Side-chain edits in a helical minibinder against GroES

The starting design was an 83-residue minibinder that laid its first two helices against GroES from Synechococcales, the co-chaperonin that caps the GroEL folding chamber.

Target sequence: MAAVSLTVSTVKPLGDRVFVKVSDSDEKTAGGILLPDTAQEKPQVGEVVQVGPGKRNDDGTRQSPEVSVGDQVLYSKYAGTDIKLGGNEFVLLSEKDILAIVH

Starting binder: SLSKEDERYVRKLLKLLRQMRYVMKEGEMPKYFKLFERAYKTFERRARRIGASPKMLRVLREFRRTLEREKKLMEEEEKKKNQ

The two are predicted to dock like this:
Amino acid sequence: MAAVSLTVSTVKPLGDRVFVKVSDSDEKTAGGILLPDTAQEKPQVGEVVQVGPGKRNDDGTRQSPEVSVGDQVLYSKYAGTDIKLGGNEFVLLSEKDILAIVH
Amino acid sequence: SLSKEDERYVRKLLKLLRQMRYVMKEGEMPKYFKLFERAYKTFERRARRIGASPKMLRVLREFRRTLEREKKLMEEEEKKKNQ
């Protein structure tokens, strides 16, 4: 049932997950998706659009996320789970997949 | 503790270094240089704020040296094009 109208506000990441809008994602089609095995090392940039509550520590407390909505982040291409909403591409990443906050 | 957080960021910086080496091999550093420079500064600022292990400092140094070498190469190529 594709009639479910998912938007950014309806995706609520759990734990340390971060919802990121992918920037310049068309390189996947233009450069050929079947690149050599090192293609996983290609940098990707995106904008954080939702942030989970943080990873639960062993003592039950939460480790605060280091990213905020609106941050530009660098992550590894093909990391996380790709999600398409309304013609836009997003990726659901774990905190470990986010390598750096960039401007 | 600091050592656990330090190891997490060491792994992130090592992944970034691999990304930069891939971009270098593909001849795409002019396209990505500023991205890597900004990422490096994020790690450098964190190290200043909360400290860094000797291992983190070694990886930071390698990353910085790689950026400086690539910057010089790009500047020399720009000079050739302007001659």

All structures and binding changes described here came from computational prediction, with nothing measured at the bench.

The binder's Leu16, Val23, Tyr32, Leu35, Phe36 and Phe43 covered a hydrophobic patch made of target Pro43, Val45, Leu74, Leu99 and Val102. Binder Lys12 and Thr42 hydrogen bonded to backbone near the target's C-terminus. Early in helix 1, binder Arg8 paired with target Glu66 and Glu95, while further along, binder Tyr22 rested on target Thr38, Glu41 and Lys42. Each mutant was built on, and compared with, the best design up to that point, called the parent.

1. Y32I replaced a helix 2 tyrosine that lay against target Pro43. Predicted affinity was far lower, and the binder could no longer be placed reliably. A short, branched isoleucine probably could not replace the flat aromatic face that stacks so well on proline.

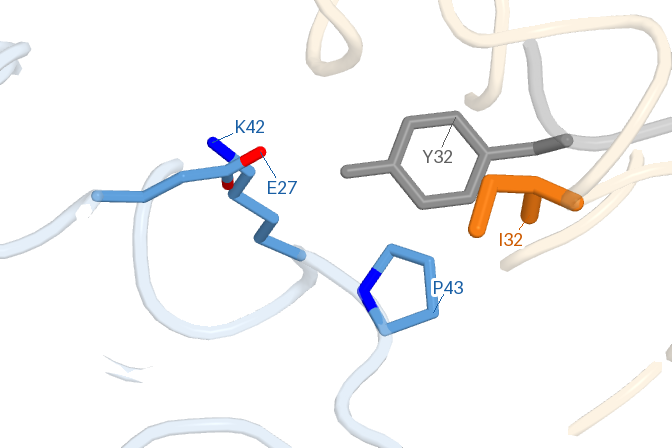
Y32I overlaid on the parent's pose, with the old side chain gray, the new one orange, and target Glu27, Lys42 and Pro43 blue. In every panel, a dashed line is a polar contact in that particular model; a bond that most other predictions lack is treated as absent in the text.

2. L35I changed a helix 2 leucine touching target Pro43, Val45, Leu74 and Val102. The edit was predicted to be harmless, though not an improvement, so the parent stayed. Isoleucine lost Pro43 but kept the rest, suggesting that either isomer could cover this greasy surface.

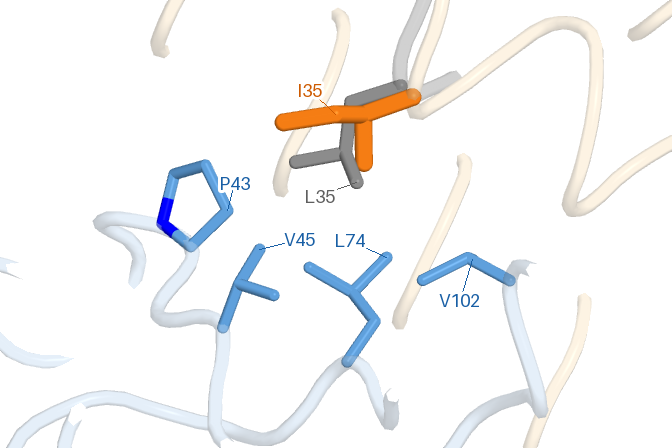
L35I beside target Pro43, Val45, Leu74 and Val102.

3. F43H exchanged a helix 2 phenylalanine that rested on target Leu99. This mutant was predicted to bind more tightly and became the parent. The histidine hydrogen bonded to the backbone of Leu99. An exposed strand backbone offers polar groups that a phenyl ring cannot satisfy, which may explain the gain.

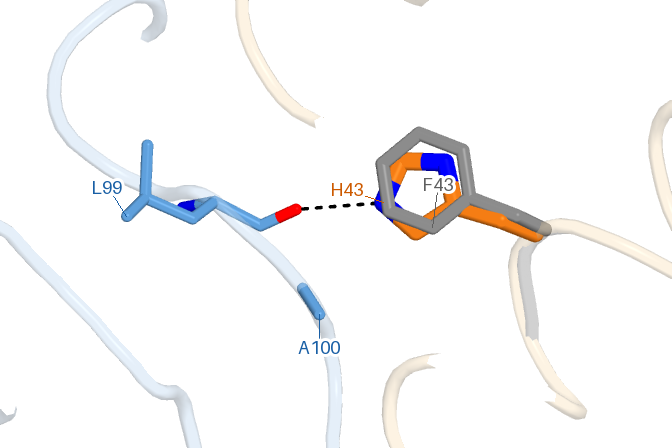
F43H with target Leu99 and Ala100.

4. R18Q removed a helix 1 arginine that, in the new parent, leaned on target Glu41 and formed a salt bridge with it. Predicted affinity hardly moved, and the edit was dropped. Glutamine only grazed target Asp37 through Gln40, but binder Gln19 gained a hydrogen bond to Glu41, perhaps making up for the lost ion pair.

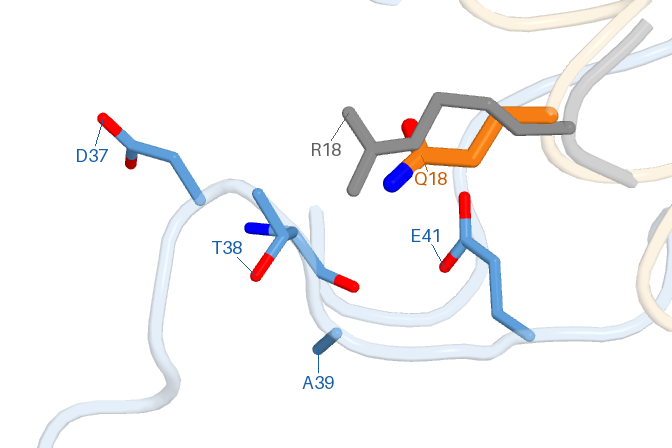
R18Q near target Asp37, Thr38, Ala39 and Glu41.

5. Y22G took away the helix 1 ring lying across target Thr38, Glu41 and Lys42. It was expected to hurt badly, and no dependable pose emerged. Glycine offers no side chain for packing and tends to loosen a helix, so both effects may have contributed.

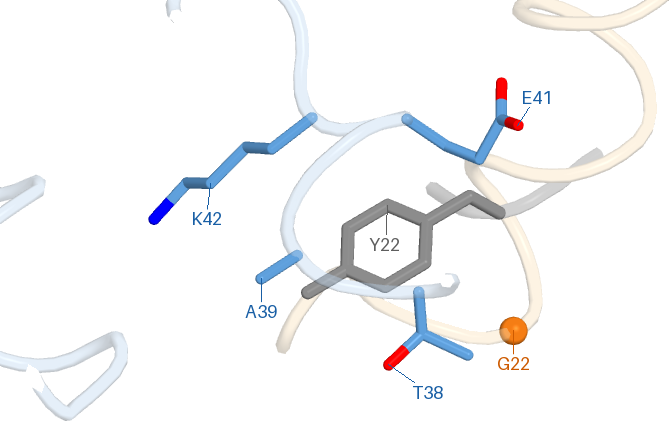
Y22G overlaid on the parent's pose, with target Thr38, Ala39, Glu41 and Lys42.

6. K15E/L35Y/T42N altered a lysine on target Leu99, the leucine on target Val45, Leu74 and Val102, and the threonine bonded to the backbone of target Ile101. The set was predicted to be very harmful. The binder's placement became uncertain, leaving no new contacts to interpret. Crowding by the tyrosine was plausible, but so was a cost from the charge reversal or a disturbed backbone bond.

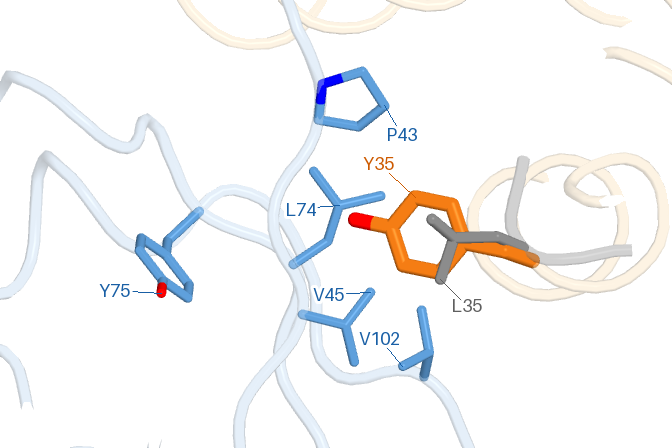
L35Y overlaid on the parent's pose, among target Pro43, Val45, Leu74, Tyr75 and Val102.

7. Y22M/Y32I/A39Y replaced the tyrosine on target Thr38, Glu41 and Lys42, the tyrosine on target Pro43, and a helix 2 alanine that just brushed target Ala100 and Val102. The mutant was predicted to bind far more weakly and had no convincing docked arrangement. Y32I had been damaging alone and could have accounted for this, so little was learned about the other edits.

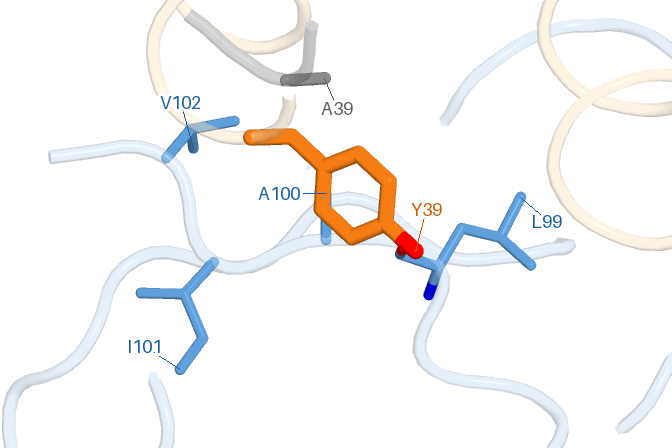
A39Y overlaid on the parent's pose, facing target Leu99, Ala100, Ile101 and Val102.

8. R8Q neutralized the helix 1 arginine that formed salt bridges with target Glu66 and Glu95. Predicted affinity was about the same, and the parent was retained. Glutamine found no lasting partner, and binder Lys12 also lost its salt bridge to Glu95. These ion pairs apparently added little, as is common where water competes for charged groups.

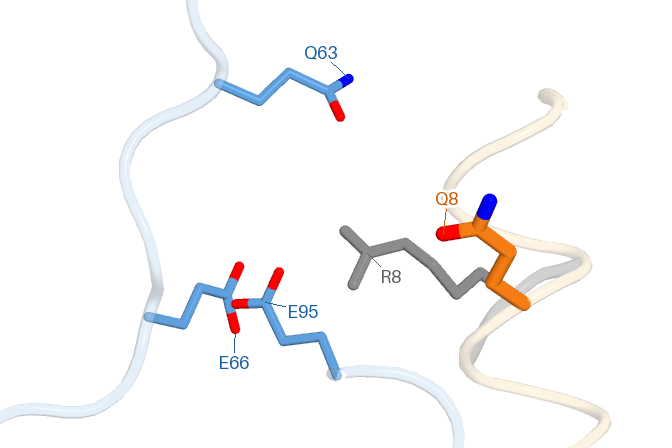
R8Q with target Gln63, Glu66 and Glu95.

9. Y22H/A39L put a smaller, more polar ring in place of the tyrosine on target Thr38, Glu41 and Lys42, and enlarged the alanine beside target Ala100 and Val102. Predicted affinity fell steeply, with no trustworthy pose. Histidine may have packed poorly, or leucine may have lacked room so near the target strand.

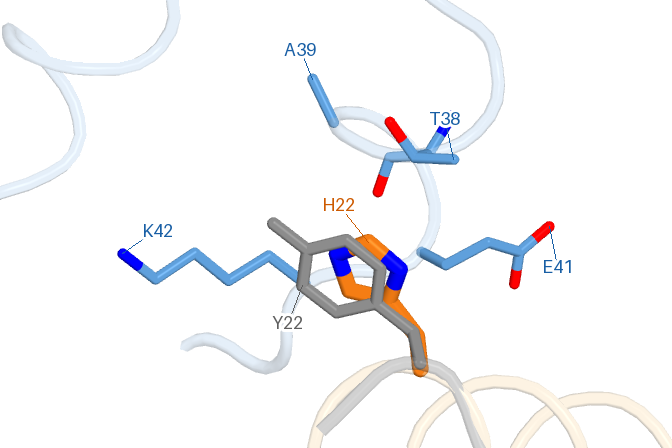
Y22H overlaid on the parent's pose, beside target Thr38, Ala39, Glu41 and Lys42.

10. R8Y/R38S/K55R changed the arginine paired with target Glu66 and Glu95, a helix 2 arginine against target Val102 and His103, and a helix 3 lysine with no regular target contact. Together they were predicted to be helpful, and all were carried forward. Binder Tyr8 settled on target Lys96, while binder Ser38 kept the Val102 contact and hydrogen bonded to the backbone of His103. Elsewhere in the binder, Arg55 stayed out of the interface, Gln19 bonded to the backbone of target Tyr75, and Lys12 lost its salt bridge to Glu95. The new packing or backbone bonds could have helped, but no single edit could be credited.

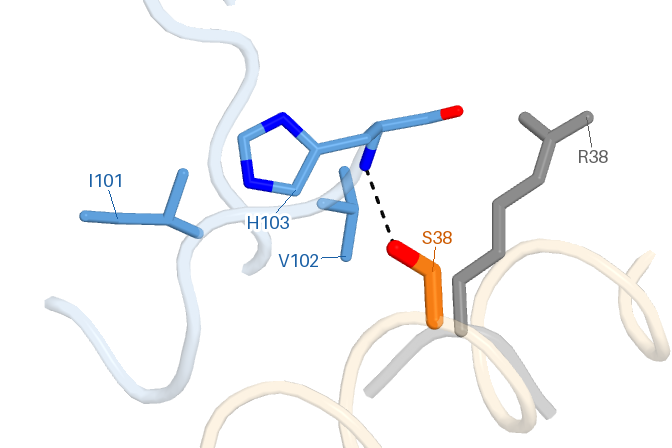
R38S next to target Ile101, Val102 and His103.

11. L16I/V23Y/T42Y edited a leucine on target Leu74 and Leu99, a valine on target Pro43, and the threonine bonded to the backbone of target Ile101. This combination was expected to hurt severely, and the complex could not be modelled with confidence. Tyrosines in place of small residues may have held the helices off the surface, although the altered branching at binder position 16 could also have mattered.

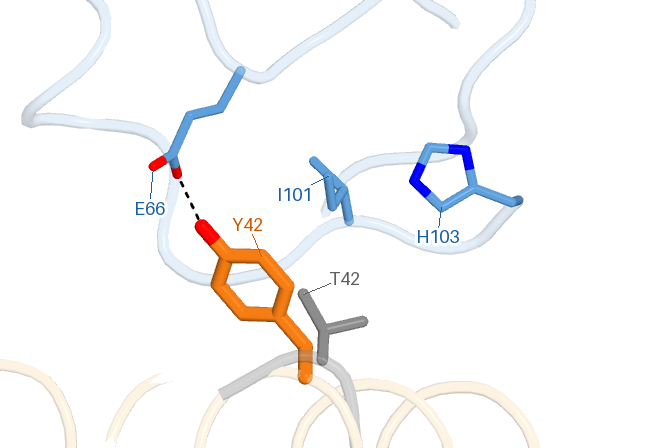
T42Y with target Glu66, Ile101 and His103.

12. L16F/R18Q/H43W changed that same leucine, the arginine resting on target Glu41, and the histidine bonded to the backbone of target Leu99. Predicted affinity was much lower, and the binder sat in a different pose. Its Phe16 touched target Leu74 but no longer Leu99, its Gln18 had no stable partner, and its Trp43 still made the backbone bond. Since R18Q had been tolerated earlier, the bulkier rings were the likelier cause.

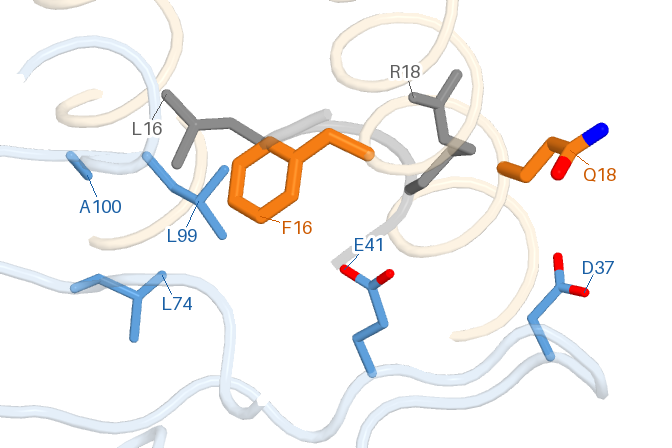
L16F and R18Q with target Asp37, Glu41, Leu74, Leu99 and Ala100.

13. K12Q replaced the helix 1 lysine that hydrogen bonded to the backbone of target Glu95 and Ile98 and lay along target Lys96 and Leu99. The mutant was predicted to bind much more weakly. Glutamine kept the Leu99 contact but bonded to the backbone of Lys96 instead. The pose shifted, separating binder Tyr9 from target Glu66 and binder Lys15 from Leu99, and new contacts such as a salt bridge from binder Arg46 to Glu66 did not compensate. Lysine's long reach and charged tip, well suited to backbone carbonyls, probably held the helix in register.

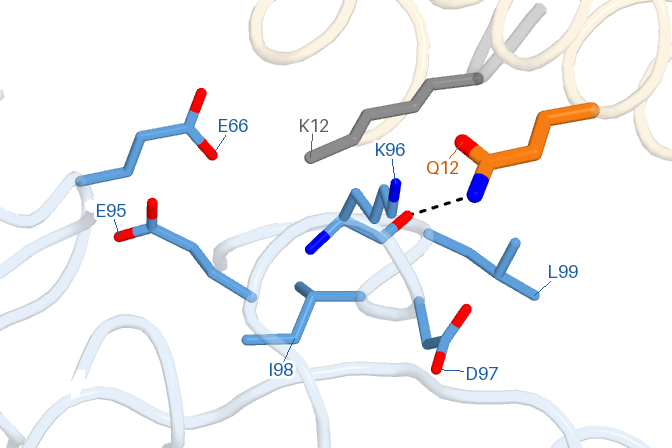
K12Q beside target Glu66 and the stretch from Glu95 to Leu99.

14. Y22G/L35I removed the ring on target Thr38, Glu41 and Lys42 and reshaped the leucine on target Val45, Leu74 and Val102. The pair was predicted to be harmful, though less drastically than Y22G had been in an earlier parent. Binder Gly22 made no sustained contact, Ile35 missed target Val102, and binder Arg18 and Gln19 let go of target Glu41 and Tyr75, respectively. Given the earlier single edits, the missing ring was probably the main cost.

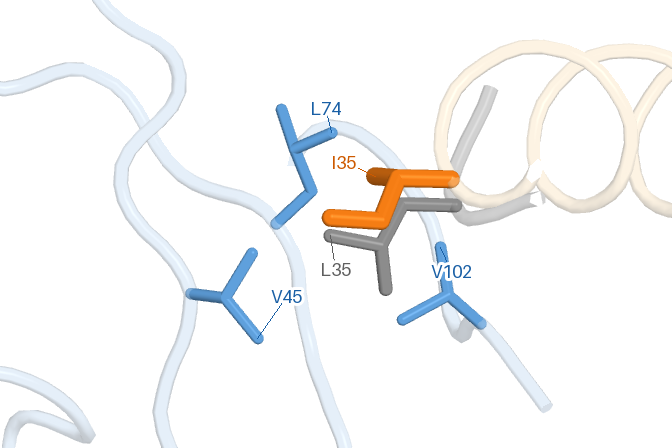
L35I against target Val45, Leu74 and Val102.

15. Q19L/L35I combined the same leucine edit with a change to the helix 1 glutamine that touched target Pro43 and bonded to the backbone of target Tyr75. Predicted affinity was essentially unchanged, and neither edit was kept. Binder Leu19 lay on target Glu41, Lys42 and Pro43, Ile35 again missed target Val102, and binder Tyr8 and Lys12 picked up target Glu66. The new contacts may have roughly balanced the lost hydrogen bond.

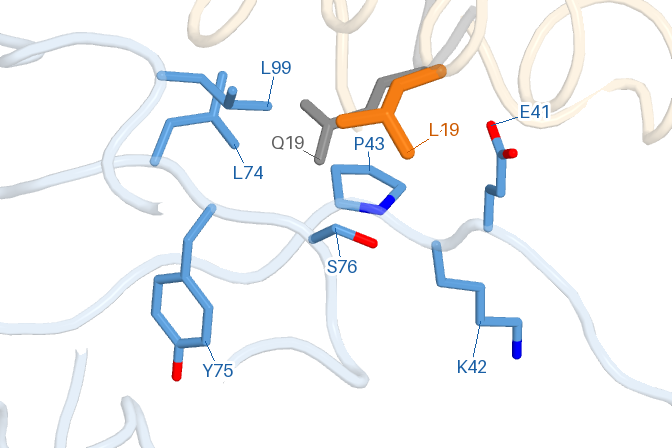
Q19L among target Glu41, Lys42, Pro43, Leu74, Tyr75, Ser76 and Leu99.

16. E5K/Q19M reversed the charge of a helix 1 glutamate that by then had no persistent target contact, and replaced the glutamine on target Pro43 and Tyr75. Predicted affinity was higher, and this mutant became the parent. Binder Met19 reached across target Pro43, Leu74, Ser76 and Leu99, while binder Tyr22 gained target Ala39 and binder Phe36 left Pro43. A flexible, nonpolar chain filling that hollow was a likely explanation. Binder Lys5 remained unengaged, but a longer-range attraction to the target's acidic residues could not be excluded.

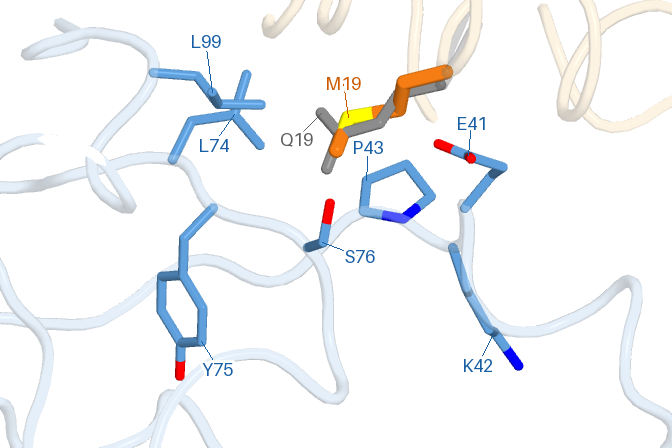
Q19M among target Glu41, Lys42, Pro43, Leu74, Tyr75, Ser76 and Leu99.

17. M19L/L35I exchanged the methionine spanning target Pro43, Leu74, Ser76 and Leu99, along with the leucine on target Val45, Leu74 and Val102. The mutant was predicted to bind more weakly. Binder Leu19 again lay on target Glu41, Lys42 and Pro43, binder Ile35 lost Val102, and binder Tyr22 gave up much of its packing. As L35I had been harmless alone, the result suggested that branched leucine could not reach where methionine did.

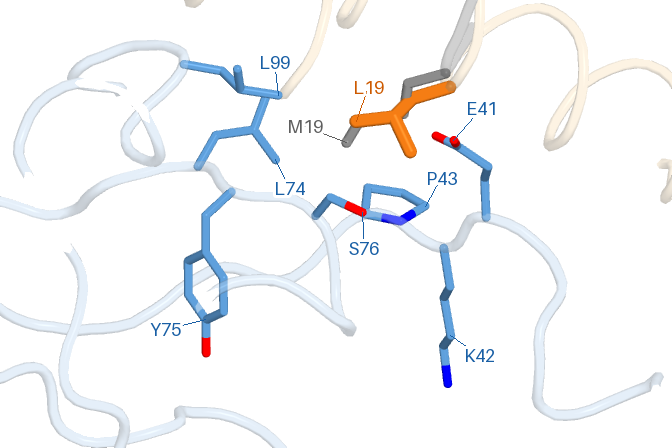
M19L with target Glu41, Lys42, Pro43, Leu74, Tyr75, Ser76 and Leu99.

18. L16W enlarged the helix 1 leucine seated on target Leu74 and Leu99. It was predicted to be strongly harmful, leaving no well-defined binding mode. The indole was probably too big for this spot. Mutants carrying isoleucine or phenylalanine here had also fared poorly, consistent with a need for leucine's shape, although both had included other edits.

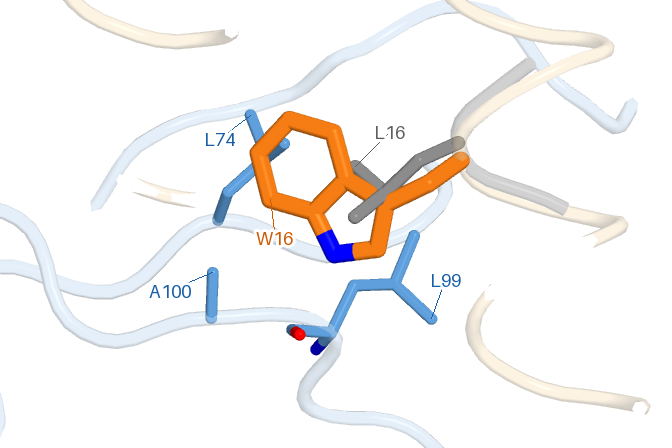
L16W near target Leu74, Leu99 and Ala100.

19. S38R restored the original arginine in place of the serine that touched target Val102 and bonded to the backbone of target His103. The reversal was predicted to be harmless but brought no gain, so serine stayed. Arginine lay against Val102 and bonded to its backbone instead. Either residue apparently suited the target's tail, hinting that the gain in mutant 10 had not depended on serine alone.

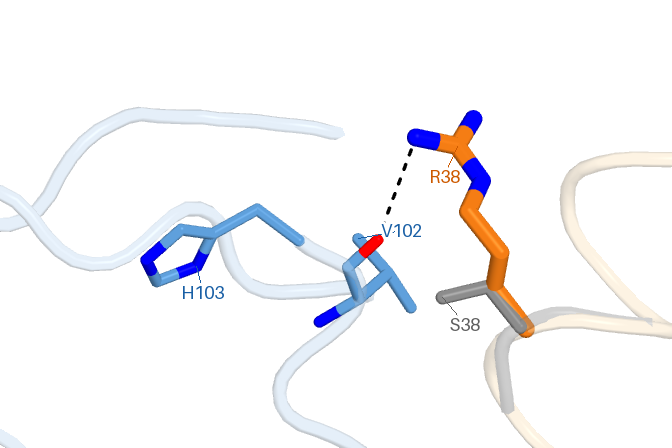
S38R beside target Val102 and His103.

The best design was mutant 16, which carried E5K/R8Y/Q19M/R38S/F43H/K55R relative to the start. It was predicted to bind far more tightly than the starting design, with a confidently modelled interface.

Final binder: SLSKKDEYYVRKLLKLLRMMRYVMKEGEMPKYFKLFESAYKTHERRARRIGASPRMLRVLREFRRTLEREKKLMEEEEKKKNQ

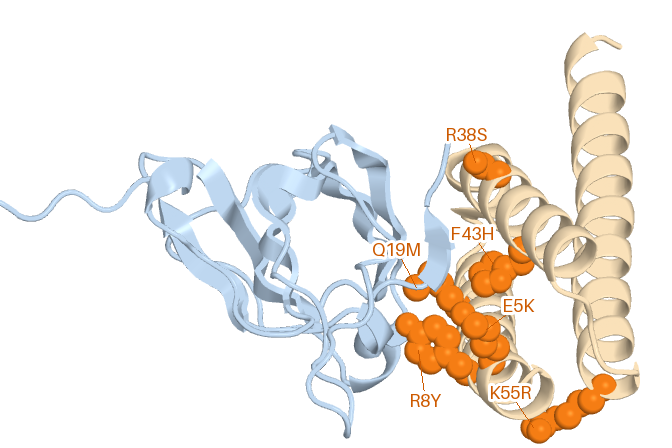
The final complex, with the target pale blue, the binder pale orange, and side chains that differ from the start as orange spheres.

Overall, the predictions favored closely fitted aliphatic side chains over the target's Pro43, Val45, Leu74, Leu99 and Val102. On the binder, that meant leucine at 16, methionine at 19 and leucine at 35, where isoleucine was also tolerated. Beside this core they favored aromatic rings, with binder Tyr22 over target Thr38 to Lys42 and binder Tyr32 on target Pro43.

The favored polar contacts ran mainly to the target's C-terminal backbone: binder Lys12 to Glu95 and Ile98, binder His43 to Leu99, and serine or arginine at binder position 38 to the tail. Binder Thr42 made a similar bond to target Ile101 but was never edited alone. Salt bridges from binder positions 8 and 18 appeared dispensable. The predictions argued against shortening the binder's Lys12, removing its rings at 22 or 32, and enlarging its Leu16. Bulky residues at binder positions 23, 35, 39 and 42 also looked risky, though that evidence came only from combined edits.